Changing an antibody Fv against a ribosomal subunit interface protein

The target is a ribosomal subunit interface protein from Candidatus Doudnabacteria.

Target sequence: MNITIKTTNFKLTNAIREYVENKLKSLYRHSGKLQIARIELEFLETKHTGEKYRAEATVDAPHAVYRAESTMTDLYASIDTLIPKIVTQIEKNKEKSVSKNRKAQRELKAQQ

Starting Fv, with heavy (H:) and light (L:) chains each numbered sequentially: VH: QVQLKESGPGLVAPSQSLSITCTVSGFSITYYELHWVRQPPGKGLEWLGIIHPFNEKAYDSALMSRLSISKDNSKSQVFLKMNSLQSTDTAMYYCASPSRRRINIIMYWGQGTLVTVSA VL: DVLMTQTPLSLPVSLGDQASISCRSSQILEDDNGITWVEWYLQKPGQSPKLLIYKASKRASGVPDRFSGSGSGTDFTLKISGVEAEDLGVYYCFQSLEDPYTFGGGTQLEIK

Folding the sequences together gives this model.
């Protein structure tokens, strides 16, 4: 999986890069088909309700795009909360595929 | 309120090891980096090293063979160890941290602890 | 390693004068986003350093308007308009772009 990281209003350090990459590696346990992850990390200065960190992930697979966003007071906390949100979407997509296959098999049997 | 407090041995003999503890309150070291900086008496500030939230580290190039930084998140403590002390290691030692708003920028400093290396 | 060279080493001024402190780096201190990672600190006698300027030109919270930072590339300047007694101490520039991070040698601001 190719990972790109963009930061706005703060510096992308090697520590941040390694942390993001390690967290995204855990997604492979849920899908081996993930291709590209685009990560945006932004410090929101005086926007809306104060100073917070926004983290956004867009993860591409052959027939799906998974997207999650989190805004927290701490950068690493914002990164941490992205992962379960993406996992939920991956697992929902797997359930949809299983349901469609079962429906298609039942419809084929009914034509017999 | 963020507070940093260094605790060190005061006087240490040459060739021995230095251990300094930075105790942090009002601020989580789990998610934030800490820096060590020293200042020999009457001289300027010297950056020593950094420990990041998940134990990635960097050190001053000239001192890296003698330095080790570690931490204990549960105790909210960061540790500096320096081996093979020389009289030129006599200095005020500071720990320092960013703020939540400016994570790449040192903002908070401890009061410092003086370490004297003398025979 | 990045060398930070400050001039002058000692700067005697009269109260109310303008003071100008120069810092020169051995490398360009601008990141890929065009942000310059230079800080200025003031250390008053017997005290820990305090942040004055970050990202070359931005004043930290609570820092008076008489302090201004400027510069790009390898040349940076701290200016103090209307020096007050509370401004006395040692000023340090600091690069935070590339590890190992490095301080300048310091400039002592003192009254004539």
């Amino acid at each position: 999986m190719n990972i790109t990281i963009k930061t706005t209003n703060f510096k992308l350090t090697n520590a941040i890069r390694e942390y993001v990459e390690n967290k995204l590696k855990s997604l492979y346990r849920h899908s081996g088909k993930l291709q590209i992850a685009r990560i945006e990390l932004e410090f929101l200065e005086t926007k809306h309700t104060g100073e917070k960190y926004r983290a956004e992930a867009t993860v591409d697979a052959p027939h799906a795009v998974y997207r999650a966003e989190s805004t927290m007071t701490d950068l690493y906390a914002s990164i941490d909360t992205l992962i379960p949100k993406i996992v939920t979407q991956i697992e929902k997509n797997k359930e949809k595929s299983v349901s469609k296959n079962r429906k298609a098999q039942r419809e084929l049997k009914a034509q017999q | 309120q963020v507070q940093l407090k260094e605790s060190g041995p005061g006087l240490v003999a040459p060739s021995q090891s230095l251990s300094i503890t930075c105790t942090v309150s009002g601020f989580s070291i789990t998610y934030y980096e800490l820096h060590w900086v020293r200042q020999p008496p009457g001289k300027g500030l010297e950056w020593l090293g950094i420990i990041h939230p998940f134990n990635e580290k960097a050190y001053d190039s000239a001192l890296m063979s003698r330095l080790s930084i570690s931490k204990d998140n549960s105790k909210s403590q960061v540790f500096l160890k320096m081996n093979s002390l020389q009289s030129t290691d006599t200095a005020m030692y500071y720990c320092a941290s960013p703020s939540r708003r400016r994570i790449n920028i040192i903002m908070y400093w401890g009061q410092g602890t003086l370490v004297t290396v003398s025979a | 390693d990045v060398l930070m060279t400050q001039t002058p080493l000692s700067l005697p001024v009269s109260l109310g004068d303008q003071a100008s402190i120069s810092c020169r780096s051995s490398q360009i201190l601008e990141d890929d986003n065009g942000i310059t990672w230079v800080e200025w600190y003031l250390q008053k006698p017997g005290q820990s350093p305090k942040l004055l300027i970050y990202k070359a030109s931005k004043r930290a919270s609570g820092v008076p308007d008489r302090f201004s930072g400027s510069g790009s590339g390898t040349d940076f300047t701290l200016k103090i308009s209307g020096v007050e007694a509370e401004d006395l101490g040692v000023y340090y520039c600091f690069q935070s772009l590339e590890d190992p991070y490095t301080f300048g040698g310091g400039t002592q601001l003192e009254i004539k």

Nothing here is measured in a laboratory, and every structure and effect is a computed prediction.

The first mutant carries H:F54N, and the predicted effect is positive. In CDR-H2, the phenylalanine lies against target Tyr19 and Tyr76. The asparagine instead meets target Ala15 and hydrogen-bonds to Glu18, while H:Tyr31 gains a backbone hydrogen bond to target Tyr76. Removing the ring plausibly lets the loops settle better along this helix. This mutant becomes the template.

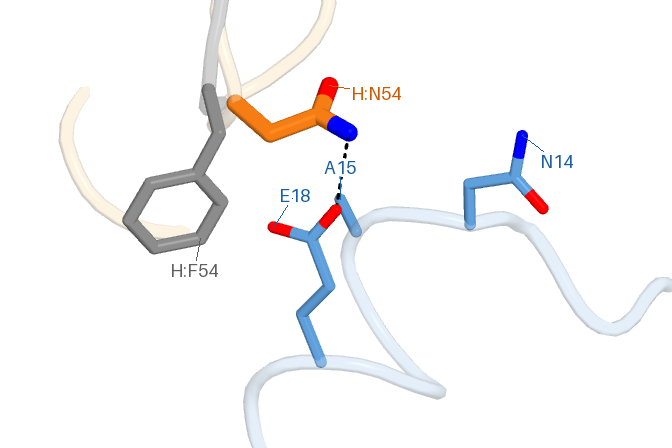
H:F54N near target Asn14, Ala15 and Glu18, with the old side chain gray (overlaid on the new pose), the new one orange and the target blue. In every panel, a dashed line is a polar contact in that particular model; some don't hold up in repeat predictions, and the text doesn't count them.

Combining H:Y32G, H:P53L, H:R101K and L:Y101E has a negative predicted effect. Glycine gives up the tyrosine's hydrogen bond to target Asp74 and its contact with Tyr76. Lysine keeps the backbone bond to target Tyr53 but leaves Thr73. Leucine reaches beyond target Ala15 to Tyr19 and Tyr76, and L:101 still only grazes Lys11. The losses may outweigh the leucine's added reach, and the template stays.

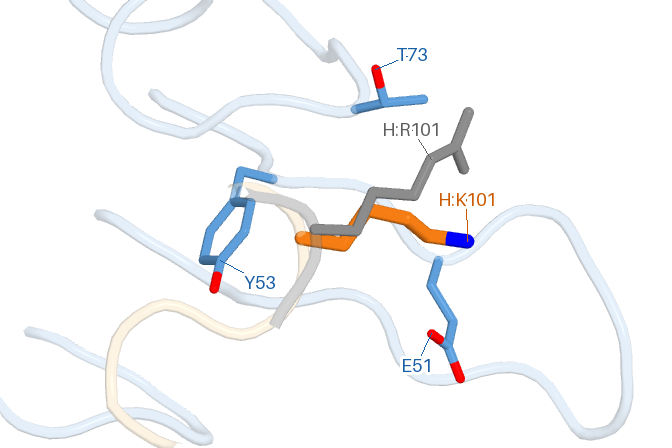
H:R101K with target Glu51, Tyr53 and Thr73.

With H:Y31R, H:E56S, H:N104D and L:S96P, the predicted effect is neutral. In CDR-H1, arginine preserves the tyrosine's contacts with target Tyr76, hydrogen-bonds to Tyr19 and forms a salt bridge with Asp80. However, serine loses the hydrogen bond to target Asn14, and aspartate loses the one to the Lys11 backbone. L:96 binds Lys11 through its own backbone, so proline can do the same. Gains and losses appear to cancel, and none of the changes is kept.

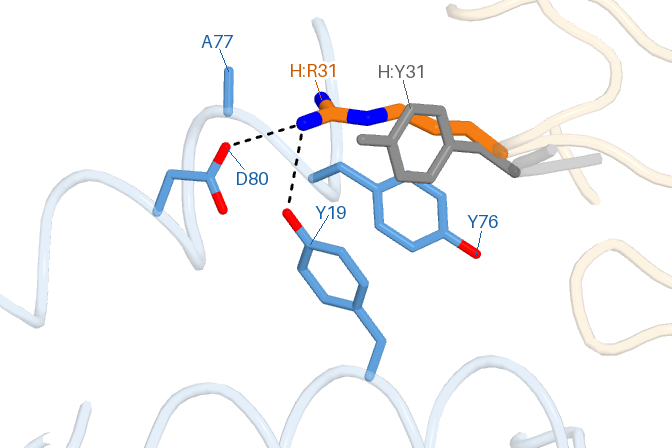
H:Y31R with target Tyr19, Tyr76, Ala77 and Asp80.

For H:P53I, H:N54F, H:I103Y and H:N104Y, the predicted effect is strongly negative. The Fv can no longer be placed reliably, so its new contacts are unknown. In the template, H:Pro53 and H:Asn54 meet target Ala15, H:Ile103 rests against Phe10 and Tyr53, and H:Asn104 bonds to the Lys11 backbone. Two adjacent tyrosines may crowd the tip of CDR-H3, but this discarded mutant also undoes the earlier gain at H:54.

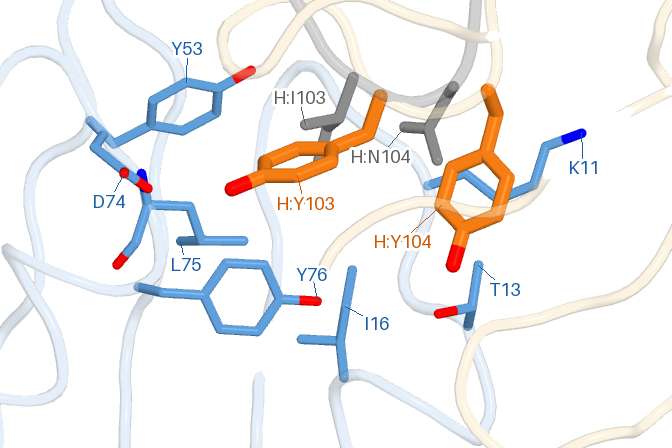
H:I103Y and H:N104Y overlaid on the template's pose, near target Lys11, Tyr53 and Leu75.

The changes H:Y31V, H:R102K, H:N104L and L:W37L give a large negative predicted effect, with no dependable placement. They remove the rings that cover target Tyr19 and Tyr76 (H:Tyr31) and Phe10 and Lys11 (L:Trp37). Leucine also lacks the amide of H:Asn104, and lysine may not reproduce the salt bridge from H:Arg102 to target Glu51. Any of these could matter, and the template is retained.

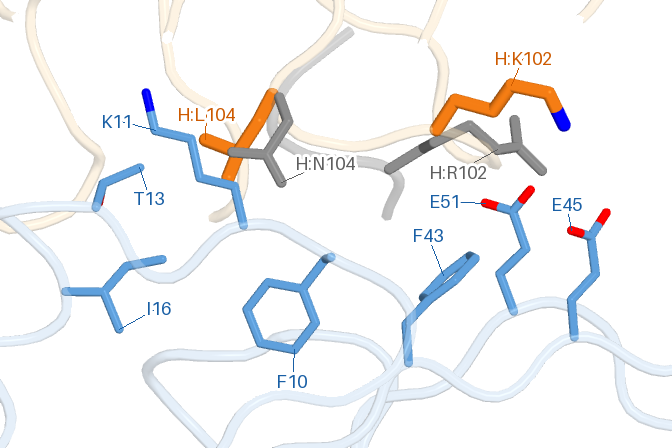
H:N104L and H:R102K near target Phe10, Lys11, Glu45 and Glu51.

H:R101L, H:I103V, L:I35W and L:Y101F together are predicted to have little effect. Leucine trades contact with target Thr73 for Glu51 and keeps the backbone bond to Tyr53. Valine still meets target Phe10 and Tyr53, though without the isoleucine's backbone bond. L:35 remains against target Asn9, and L:101 stays at the fringe of Lys11. Much the same surface is covered, which may explain the tie, and the template stands.

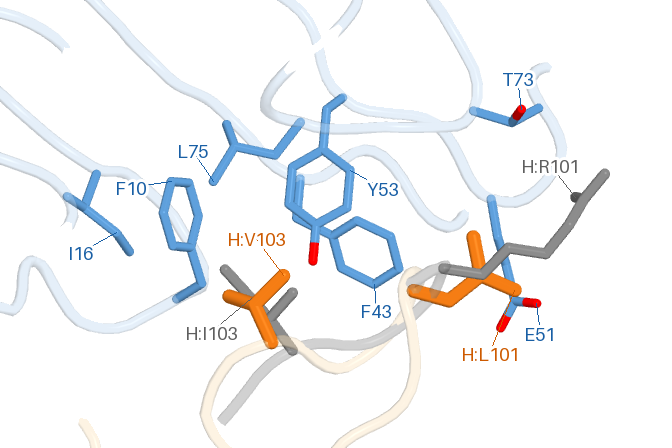
H:R101L and H:I103V with target Phe10, Glu51, Tyr53 and Thr73.

When H:Y31S, H:E56G, H:R102N and L:Y101G are combined, the predicted effect is strongly negative. No trustworthy complex emerges. The smaller residues take away the ring against target Tyr19 and Tyr76, the hydrogen-bond partner of Asn14 and the charge facing Glu51, along with a light-chain ring that hardly reaches Lys11. Weakening several sites at once probably leaves too little to orient the Fv, and the mutant is dropped.

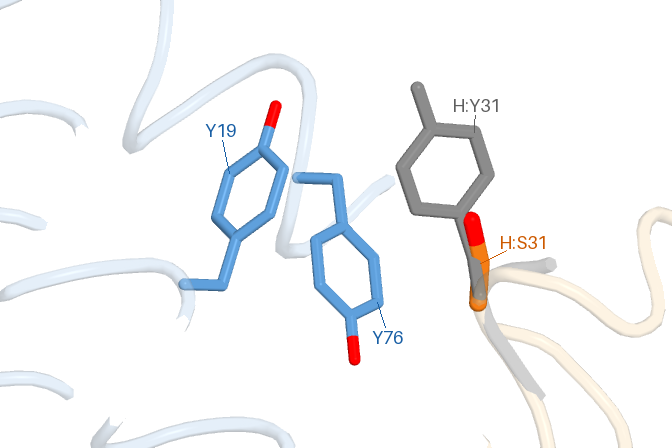
H:Y31S overlaid on the template's pose, beside target Tyr19 and Tyr76.

A mutant with H:P53D, H:R102L, L:L97F and L:Y101K has a large negative predicted effect and is set aside. Its position on the target is uncertain. Aspartate brings a charge where proline meets the nonpolar target Ala15, and leucine cannot form a salt bridge with Glu51. Both CDR-L3 positions only brush target Lys11 in the template, so the heavy-chain changes are the likelier causes, though neither is isolated.

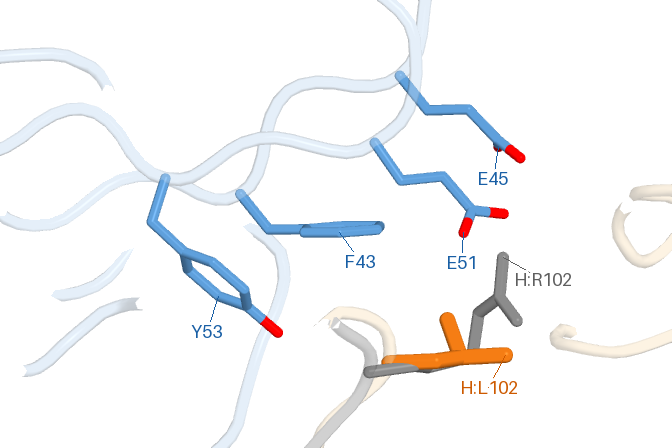
H:R102L with target Phe43, Glu45, Glu51 and Tyr53.

The predicted effect of H:Y32F, H:E56R, H:I103P and L:L97A is negative. The Fv binds differently in the model: H:32 moves from target Asp74 and Tyr76 to Arg38, and H:56 from Asn14 to Pro62, His63 and Ala64. H:103 and L:97 merely skim target Thr58 and Arg67. Proline has no backbone NH and restricts the loop, which could disturb the fit against target Phe10 and Tyr53. The template is unchanged.

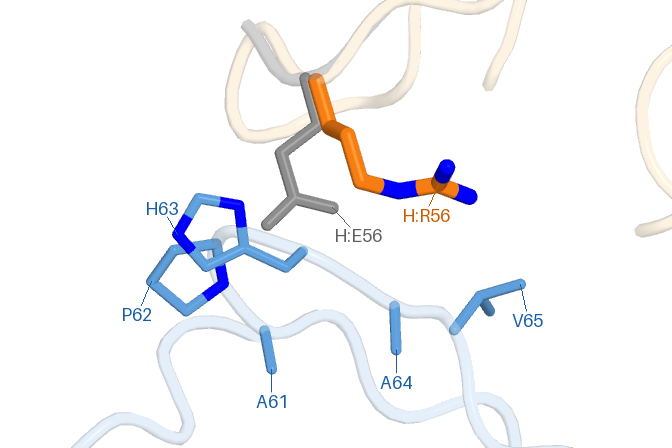
H:E56R near target Pro62, His63 and Ala64, with the template overlaid on the new pose.

Introducing H:R101L, H:N104Q, L:W37N and L:Y54R has a strongly positive predicted effect. At framework position L:54, a tyrosine hydrogen-bonded to target Glu45 gives way to an arginine that forms salt bridges with Glu45 and Glu51. Glutamine keeps the bond to the target Lys11 backbone and also reaches Phe10. Leucine again meets target Glu51, whereas L:Asn37 loses most of the tryptophan's contact with Phe10 and Lys11. Matching the acidic patch is an attractive explanation, but the credit belongs to the set, which forms the new template.

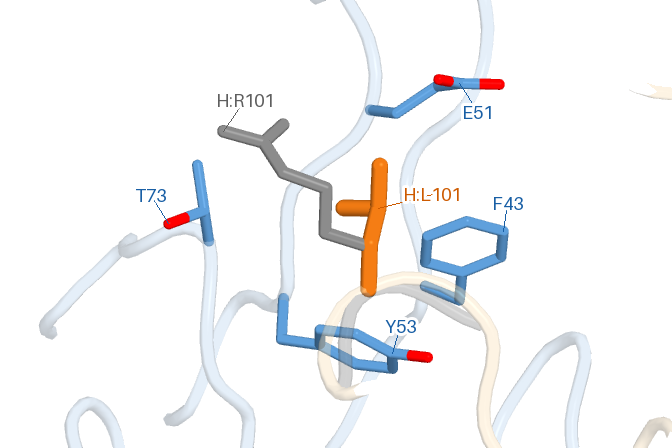
H:R101L with target Phe43, Glu51, Tyr53 and Thr73.

On its own, H:N54M has a neutral predicted effect. Methionine gives up the hydrogen bond to target Glu18 but lies along Asn14, Ala15 and Glu18. That bond therefore seems dispensable if a flexible side chain covers the same stretch of helix. The template keeps asparagine.

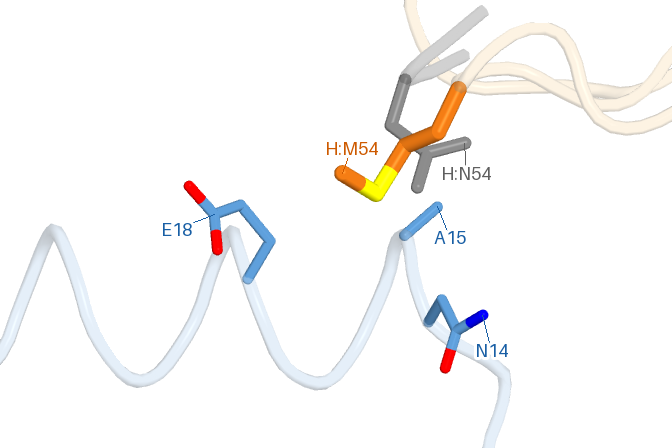
H:N54M with target Asn14, Ala15 and Glu18.

For H:E56Q, H:P98A, H:M107V and L:N37W, the predicted effect is positive. Glutamine retains the hydrogen bond to target Asn14 while removing a negative charge near Glu18, and the restored tryptophan covers Phe10 and Lys11 again. H:98 and H:107 make no lasting target contact before or after, so any influence is probably through the shape of CDR-H3. H:Arg100 gains contact with target Thr73 and Asp74 as H:Tyr32 lets go of Asp74 and Tyr76. Less repulsion and better coverage may both help, and all four changes enter the template.

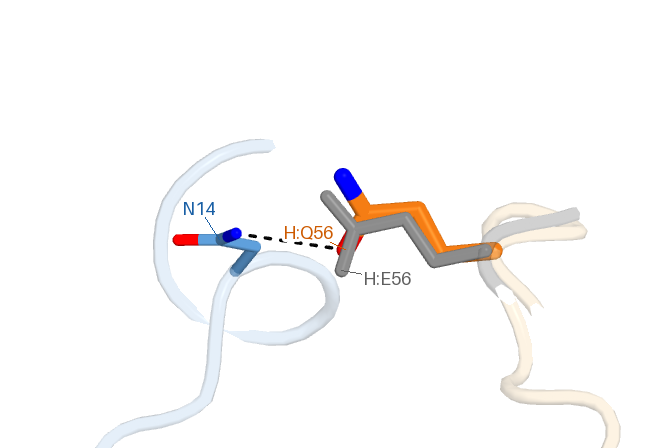
H:E56Q with target Asn14.

The single change H:L101S gives a negative predicted effect. Serine keeps the backbone bond to target Tyr53 and adds a hydrogen bond to Glu51, but it no longer reaches Thr73. Nearby, the salt bridges from L:Arg54 to target Glu51 and from L:Lys55 to Glu45 disappear, although H:Arg102 gains one to Glu45. Leucine's bulk seems more useful here than an extra hydrogen bond, so it stays.

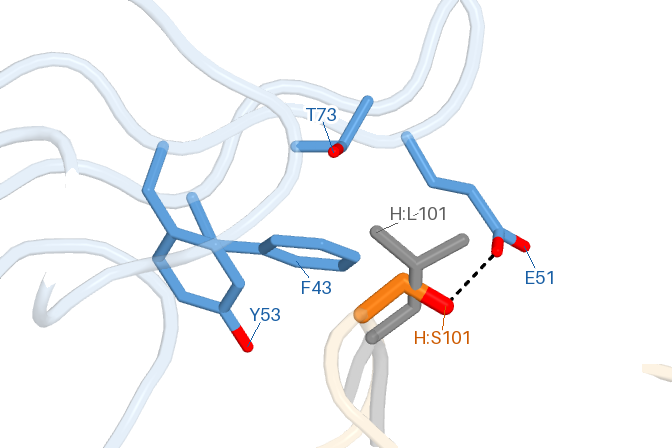
H:L101S with target Phe43, Glu51, Tyr53 and Thr73.

With H:Y31I, H:P53T, H:N54R and H:L101F, the predicted effect is strongly negative. The Fv shifts, and the arginine leaves target Ala15 and Glu18 for Tyr19 and Tyr76, forming salt bridges with Asp74 and Asp80. Isoleucine loses the tyrosine's hold on those rings, and threonine leaves target Ala15. Phenylalanine still meets target Glu51 but loses Thr73 and the backbone bond to Tyr53. The new salt bridges apparently cannot repay the disruption, and the changes are not kept.

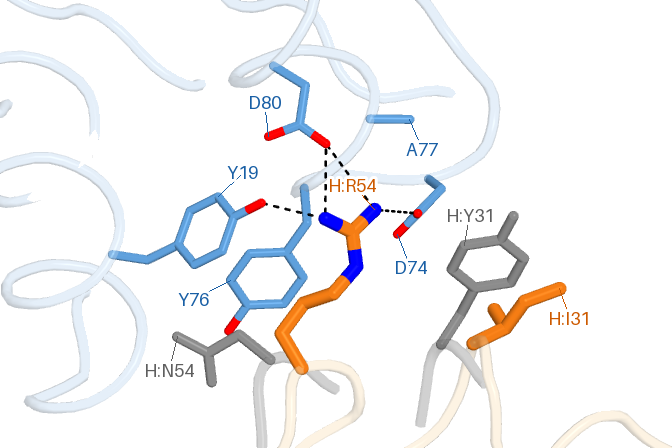
H:N54R and H:Y31I near target Tyr19, Asp74, Tyr76 and Asp80, with the template overlaid on the new pose.

The best design is thus the template carrying H:F54N, H:E56Q, H:P98A, H:R101L, H:N104Q, H:M107V and L:Y54R. Its interface is modelled with confidence, and its predicted improvement over the start is large.

Final sequence: VH: QVQLKESGPGLVAPSQSLSITCTVSGFSITYYELHWVRQPPGKGLEWLGIIHPNNQKAYDSALMSRLSISKDNSKSQVFLKMNSLQSTDTAMYYCASASRLRIQIIVYWGQGTLVTVSA VL: DVLMTQTPLSLPVSLGDQASISCRSSQILEDDNGITWVEWYLQKPGQSPKLLIRKASKRASGVPDRFSGSGSGTDFTLKISGVEAEDLGVYYCFQSLEDPYTFGGGTQLEIK

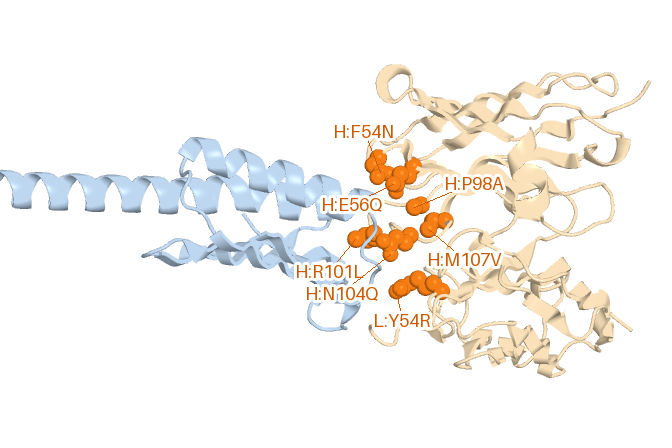
The final complex, with the target pale blue, the Fv pale orange and the changed side chains as orange spheres.

The predictions favor a binder that spans several patches of this target. The acidic Glu45 and Glu51 suit positive side chains at H:102, L:54 and L:55, with leucine beside them at H:101. Around target Phe10, Lys11 and Tyr53, the favored residues are a branched hydrophobic one at H:103, an amide at H:104 and tryptophan at L:37. Along the helix from target Asn14 to Tyr19, they are proline at H:53, asparagine or methionine at H:54 and a neutral amide at H:56. Tyrosine at H:31 covers target Tyr19 and Tyr76, and H:Arg100 pairs with Asp74.

Single changes argue against phenylalanine at H:54 and serine at H:101. Shortening H:31, replacing H:Pro53 or H:Arg102, and putting tyrosine or proline at H:103 also look unfavorable, although these are seen only alongside other changes.